Side-chain preferences of a nanobody modelled against CcmA

The starting design is a 119-residue nanobody that sits across strands and neighbouring loops of the cell shape determination protein CcmA from Frondihabitans. All structures and binding outcomes here come from prediction, not measurement.

Target sequence: MKKLSGAVSHPLVVEEPLVLTGTALRGALVCDGGSLDLRGAVADKLTIEPGGYVLLSGTCTGSIVVHPGALLEISGTVTGQISRNDGEVWAMAGATIGGRMVGSGGFFVEPDPSAPRAVDPPRFRIAGQGTLVDVVS

Starting nanobody: EVQLVESGGGVVQPGGSLRLSCAASGFTGLPPRMYWYRQAAGIERELIASINIFGDAKYVDSVKGRFTISRDNSENTMYLQMNSLRAEDTGLYYCAAEALQRKKVRSYWGQGTLVTVSS

Folding the sequences together gives this model.
């Protein structure tokens, strides 16, 4: 598994599994086949293309764009905003998005009967314009 | 076609060990998360372990220290090593995963493999 630490002063392009403990100062683009374990921070812009996956336990201070067929899981903090979500965003209890914390009771949504039951807290998705809504199965 | 196929179930004495496998095929890319569930007769399916694409594993308390989940991303296969098996571990064990499809995240299930812990 590739790992990056320290300050990354160029746009980060992720085309394979990558663990970021450092800071991407000029944003990140997560492509098809890319998976980003974001433990550190991303500034500027985080873009997730179809087939891209991001696990955000650290911080994003910039804007986030989630394309169709992309998945973003948030357990950490988004101090910027999710400016566009055409894909899937899963927010775990304790996550903070745009100054709003997902509470311990959370937004619990009835899971799709065919979906695996997660070990983590209830999830919800971000509708267009960045509004938090319950996951509709 | 996406498929999850479990194997490795069987009959084992208490205190024994089994290793389950879940072969994933037909996925575009690697599944972000994979799971093991089990179902005893007359009981709802329960999640027992999960593992993400980065290898981070989580377990329910009843199996911690006895079961180990792992995945081989090069083979797109997940495993469950079960040690110190008990009668209450008897049940049908299911593999599950999410797939990133063209415009949607979809969930998939295997058919299950039977584990019987009996003297």
């Amino acid at each position: 598994m590739k790992k990056l630490s320290g300050a990354v002063s160029h746009p980060l392009v992720v085309e394979e599994p990558l663990v970021l403990t450092g800071t991407a100062l000029r944003g990140a683009l997560v492509c098809d086949g890319g998976s980003l374990d974001l433990r550190g921070a991303v500034a500027d812009k985080l873009t997730i293309e179809p087939g891209g996956y991001v696990l955000l336990s650290g911080t994003c201070t910039g804007s986030i764009v989630v394309h169709p067929g992309a998945l973003l899981e948030i357990s950490g903090t988004v101090t910027g905003q999710i400016s566009r979500n055409d894909g899937e965003v899963w927010a775990m209890a304790g996550a903070t998005i745009g100054g709003r914390m997902v509470g311990s009771g959370g937004f619990f949504v009835e899971p799709d009967p065919s979906a695996p039951r997660a070990v983590d807290p209830p999830r919800f998705r971000i509708a267009g314009q960045g509004t938090l809504v319950d996951v509709v199965s | 076609e996406v498929q999850l196929v479990e194997s490795g179930g069987g009959v084992v004495q208490p205190g024994g060990s089994l290793r389950l496998s879940c072969a994933a095929s037909g996925f575009t890319g690697l599944p972000p998360r994979m799971y093991w569930y089990r179902q005893a007769a007359g009981i709802e399916r329960e999640l027992i372990a999960s593992i993400n694409i980065f290898g981070d594993a989580k377990y329910v308390d009843s199996v911690k220290g006895r079961f180990t989940i792992s995945r081989d991303n090069s083979e797109n296969t997940m495993y469950l090593q079960m040690n110190s098996l008990r009668a209450e571990d008897t049940g049908l064990y299911y593999c599950a995963a999410e797939a990133l499809q063209r415009k949607k995240v979809r969930s998939y299930w295997g058919q299950g493999t039977l584990v019987t812990v009996s003297s």

Residues are numbered sequentially along each chain, without an antibody numbering scheme. The binder's CDR2 rests on the target strands, with I53 against target S35 and Y53, and F54 among target M1, S35, L36, D37, Y53 and L55. In CDR1, binder P32 lies on target Y53 and L71, while R33 forms a salt bridge with target E73. CDR3 brings L100 and V105 against target L71. The binder's framework residues Y37, L47 and W109 meet the target loop running from P116 to V119. This design is the initial running best.

1. Carrying K58R+K103S, the predicted complex appears about as stable as the running best. Binder K58 forms a salt bridge with target D120, whereas arginine, in a shifted pose, lies against target P113. Serine at binder position 103 only grazes target P68 and G69, where lysine rested on P68. Neither lysine contact seems essential in this setting, and the pair is not kept.

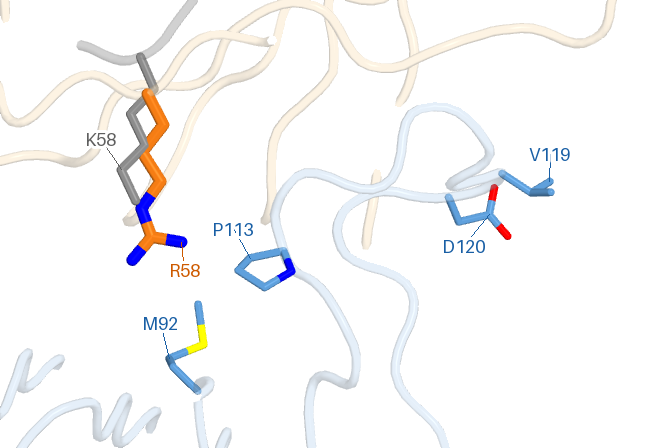
K58R beside target M92, P113, V119 and D120, with the old side chain in gray, the new one in orange and target residues in blue. Throughout, dashed lines are the polar contacts of just the one model drawn; the text goes by what most predictions agree on, which may be fewer bonds.

2. F54H is predicted to be strongly affinity-reducing. The binder's phenylalanine covers a broad patch that includes target M1, L36, Y53 and L55, and with histidine the nanobody cannot be placed reliably. Histidine is also aromatic but is smaller and more polar, so it plausibly suits these hydrophobic neighbours less well. F54 stays.

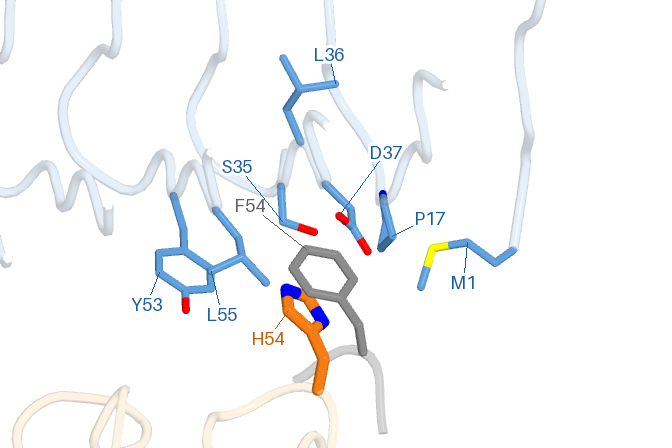
F54H among target M1, P17, S35, L36, D37, Y53 and L55.

3. D56Q is a probable wash for predicted binding. Binder D56 sits close to the like-charged target D37. Glutamine removes that charge but, as the pose shifts, only brushes target D37, R39 and L55. Relieving the apparent repulsion seems to be worth little by itself, and the aspartate remains.

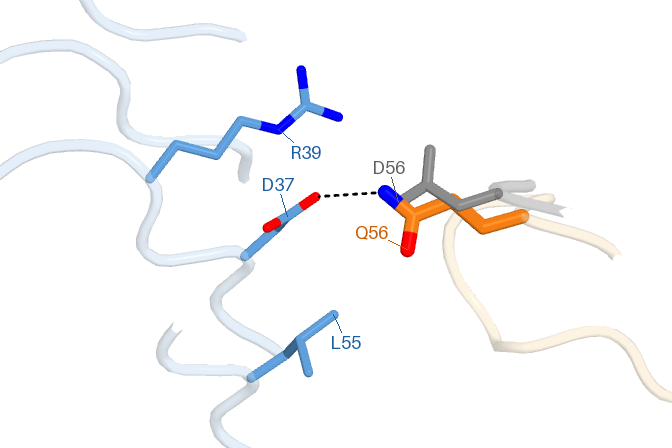
D56Q next to target D37, R39 and L55.

4. Incorporating G29N is expected to boost affinity greatly. Glycine at this CDR1 position has no persistent partner, while the asparagine hydrogen-bonds to target D32. The pose shifts, and binder Y37 now lies against target S114 and hydrogen-bonds to its backbone. An amide is a good donor to a carboxylate, so the new side chain probably supplies an additional anchor. G29N enters the running best.

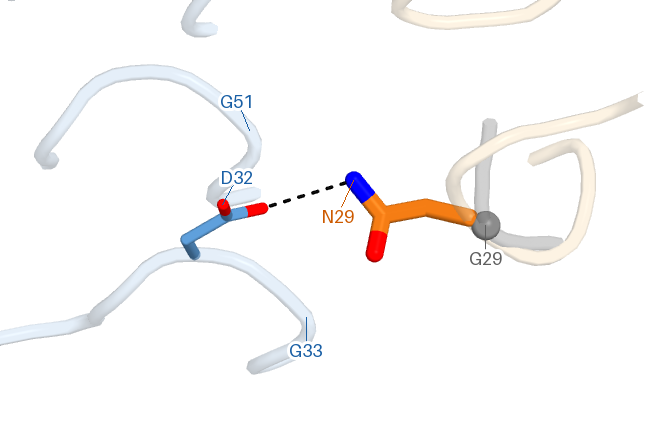
G29N with target D32, G33 and G51.

5. With F54R, the modelled complex appears far less stable than the running best. The binder gives up the ring that lies on target M1, Y53 and L55, and no dependable arrangement emerges. Arginine could in principle pair with target D37, but the result suggests that covering the nonpolar surface matters more. The mutation is dropped.

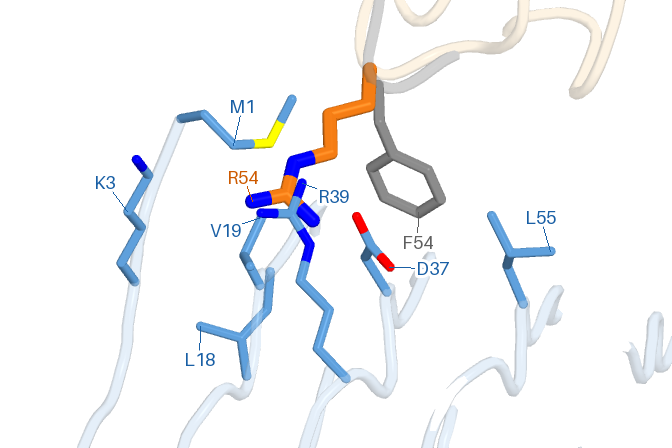
F54R laid onto the earlier design's pose, near target M1, K3, L18, V19, D37, R39 and L55.

6. D56K is computed to be affinity-reducing. Reversing the charge beside target D37 might create a salt bridge, yet the lysine finds no lasting partner. The pose shifts, and binder V105 gains contact with target W90. Target R39 is also nearby and may repel a positive side chain, which would fit the tolerance of neutral glutamine. D56 is retained.

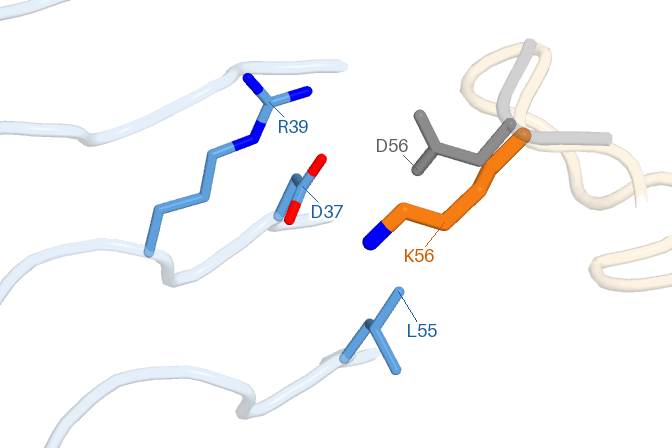
D56K alongside target D37, R39 and L55.

7. F54Q is a probable impairment of predicted binding, and a large one. Phenylalanine's contacts across the target strands again give way to a complex whose geometry is uncertain. Histidine, arginine and glutamine differ in shape and charge but are all more polar than phenylalanine, which points to a need for a large hydrophobic group. The running best is unchanged.

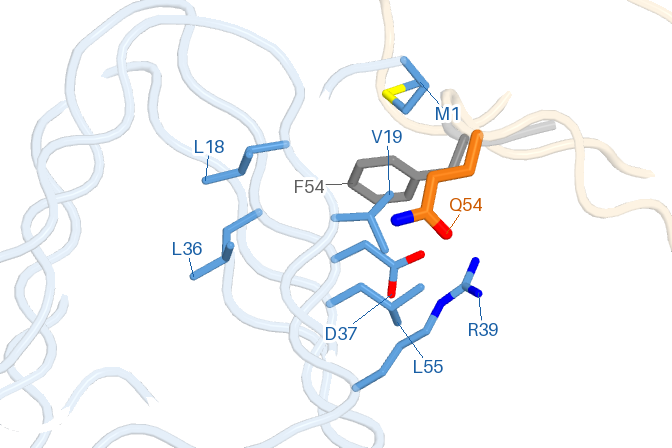
F54Q superimposed on the earlier design's pose, with target M1, L18, V19, L36, D37, R39 and L55.

8. Incorporating Y35W is predicted to reduce affinity. In the running best, binder Y35 rests on target P113; tryptophan meets target P116 instead, in a shifted pose. Binder Y37 loses its packing against target S114, binder L100 leaves target G52, and binder V105 leaves target L71. The larger ring seems to be accommodated at the expense of other contacts, and it is not adopted.

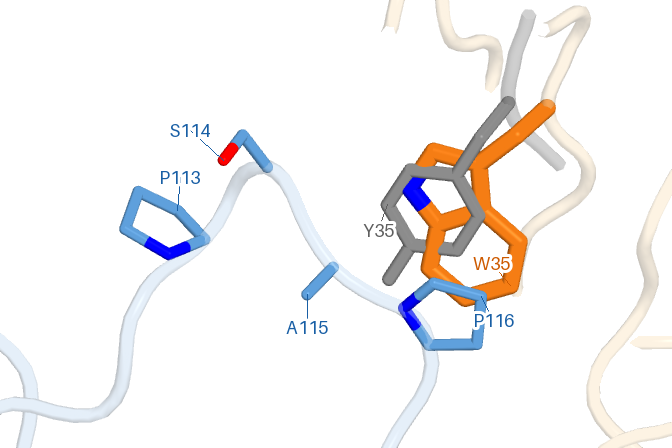
Y35W by target P113, S114, A115 and P116.

9. Carrying I53V+V105W, the computed complex appears less stable than the running best. The shorter valine at binder position 53 keeps target Y53 but loses S35. Tryptophan at binder position 105 preserves contact with target L71 and E88 and adds a hydrogen bond to the target G69 backbone. As the pose moves, binder D56 gains a salt bridge with target R39, binder L100 trades target G51 for G69, and binder Y37 parts from target S114. The gains apparently fail to offset the losses, though neither mutation can be blamed alone. Both are set aside.

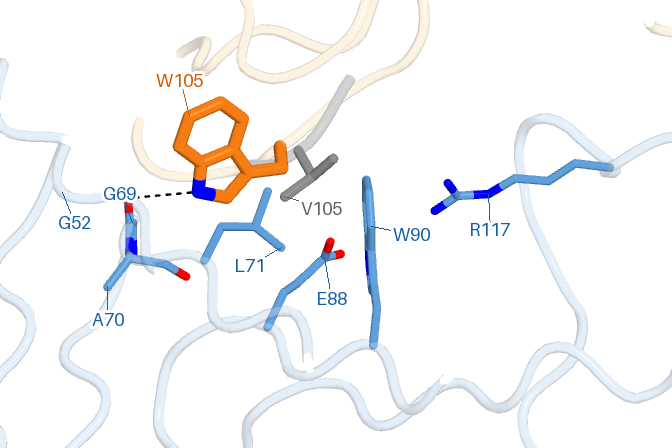
V105W amid target G52, G69, A70, L71, E88, W90 and R117.

10. R33Y is predicted to be affinity-enhancing. The arginine's salt bridge with target E73 becomes a tyrosine hydrogen bond, and the ring lies against target E73, W90 and R117. In the shifted pose, binder Y35 gains a hydrogen bond to target R117, while binder Y37 loses its bond to the target S114 backbone. Tyrosine plausibly suits this mixed site because it keeps a polar link, adds aromatic packing and removes a positive charge near target R117. R33Y joins G29N in the running best.

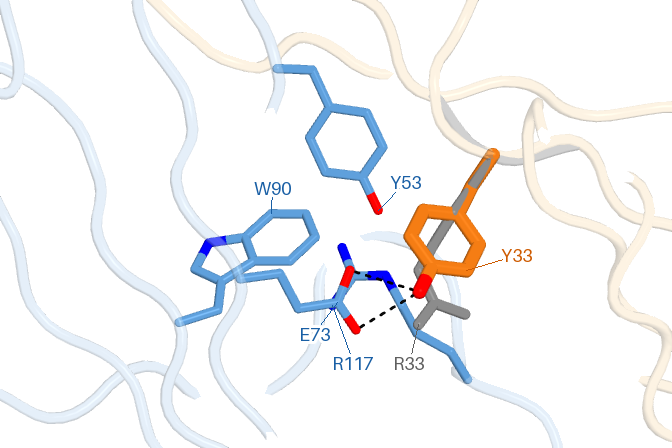
R33Y with target Y53, E73, W90 and R117, the old binder laid onto the new pose.

11. K103G+V105F is a probable severe impairment of modelled binding. Binder K103 only skims target P68 and G69, and glycine keeps just the faint contact with G69. Binder V105 touches target L71, E88 and W90, of which phenylalanine loses E88, while binder L100 gains target G69. These modest changes do not explain so large a decline. The pair is not carried forward.

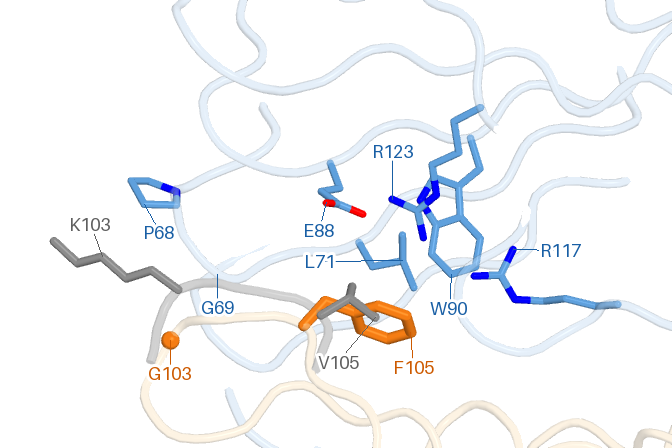
K103G+V105F near target P68, G69, L71, E88, W90, R117 and R123.

12. Incorporating V105F alone is expected to reduce affinity. The ring again keeps valine's contacts with target L71 and W90 but not E88, and binder L100 picks up target G69 and A70. Since the variant containing V105W also falls behind while still touching target E88, excess bulk is a likelier cause than that lost contact. The decline is smaller than in variant 11, suggesting that K103G adds a cost alongside F105. V105 stays.

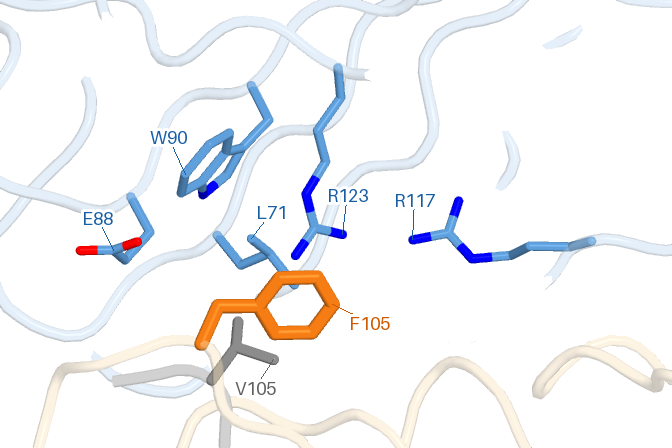
V105F beside target L71, E88, W90, R117 and R123.

13. With K58N, the predicted complex appears less stable than the running best. By this stage binder K58 lies along target A115 and P116 and hydrogen-bonds to the target P113 backbone. Asparagine holds no consistent contact, the pose shifts, and target R117 loses both its hydrogen bond with binder Y35 and its salt bridge with binder E98. A long side chain probably helps hold this target loop, consistent with the tolerance of arginine in variant 1. K58 is kept.

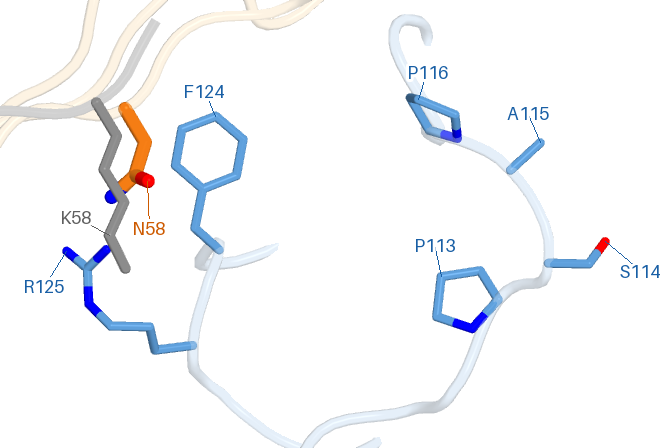
K58N with target P113, S114, A115, P116, F124 and R125.

14. N52W+K58F is computed to be strongly affinity-reducing. Binder N52 makes only a glancing contact with target L55, and binder K58 engages the target loop at P113, A115 and P116. With both replaced by aromatics, no trustworthy placement is obtained. Crowding at position 52 and loss of the lysine's hydrogen bond are both possible causes, but they cannot be separated. Neither mutation is retained.

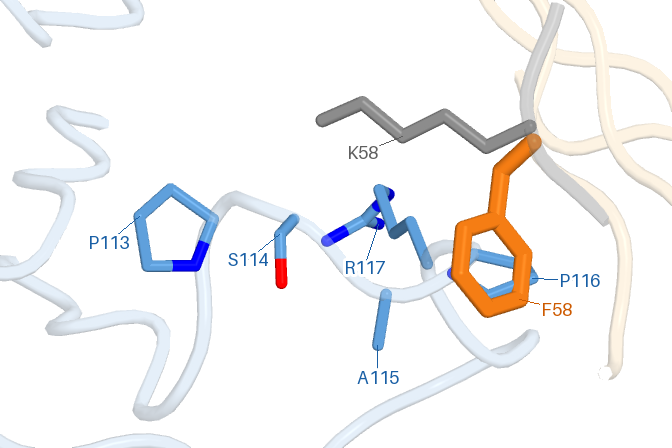
K58F overlaid on the earlier design's pose, beside target P113, S114, A115, P116 and R117.

15. P32I+K103G is a probable improvement in predicted binding. Binder P32 touches target Y53 and L71, whereas isoleucine spans target Y53 and W90. Binder position 103 remains peripheral, losing its light touch on target P68 but still grazing G69. Binder D56 gains a salt bridge with target R39, while binder Y33 leaves target W90 and binder V105 leaves target E88. A branched hydrophobic side chain against two aromatics is a plausible benefit, but P32I is not tested alone, so the credit belongs to the pair. Both enter the running best.

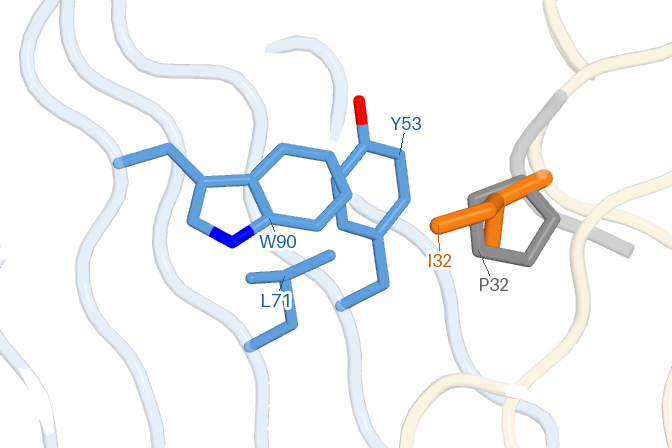
P32I with target Y53, L71 and W90.

16. Incorporating I53L is not expected to alter affinity appreciably. Leucine keeps isoleucine's contacts with target P17 and S35 but loses target Y53, and the salt bridge between binder D56 and target R39 disappears. A hydrophobic side chain of equal size seems to serve about as well, and that salt bridge appears dispensable. The running best keeps I53.

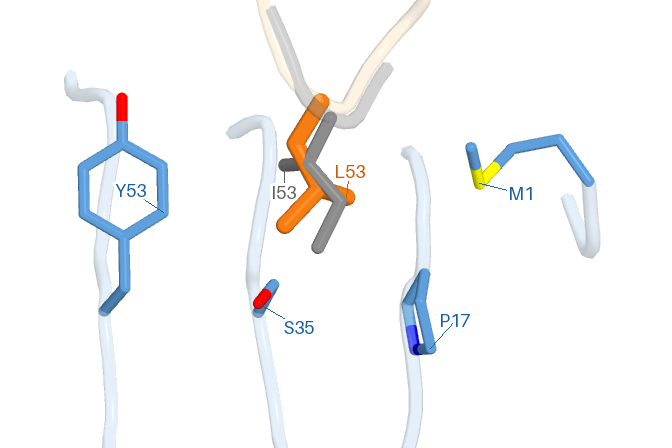
I53L among target M1, P17, S35 and Y53.

The best design overall is variant 15, which carries G29N+P32I+R33Y+K103G. Its interface is modelled with confidence, and it is predicted to bind far better than the starting nanobody.

Final nanobody: EVQLVESGGGVVQPGGSLRLSCAASGFTNLPIYMYWYRQAAGIERELIASINIFGDAKYVDSVKGRFTISRDNSENTMYLQMNSLRAEDTGLYYCAAEALQRGKVRSYWGQGTLVTVSS

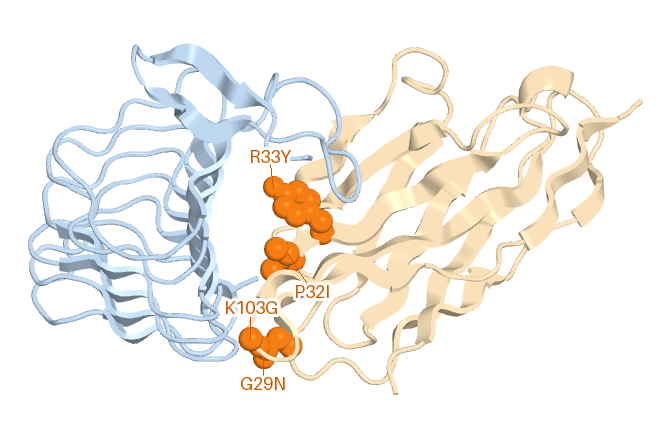
The whole final complex, with the target in pale blue, the binder in pale orange and the side chains that differ from the start as orange spheres.

On the target strands, the predictions favor hydrophobic coverage. Binder F54 is the clearest requirement, lying on the patch around target M1, Y53 and L55, with isoleucine or leucine beside it at binder position 53. In CDR1 they favor asparagine at 29 to hydrogen-bond with target D32, and tyrosine at 33 to engage target E73 and R117. Isoleucine at binder position 32, against target Y53 and W90, is favored in combination with G103.

Along the target loop from A115 to D120, the favored design uses its own Y35 and E98 to hold target R117, its Y37 to meet target V119, and the long side chain of its K58 to lie against target A115 and P116. A compact valine suits binder position 105, beside target W90. In the binder, the predictions argue against polar replacements at 54, lysine at 56, tryptophan at 35, asparagine at 58, bulky aromatics at 105 and the paired aromatics at 52 and 58.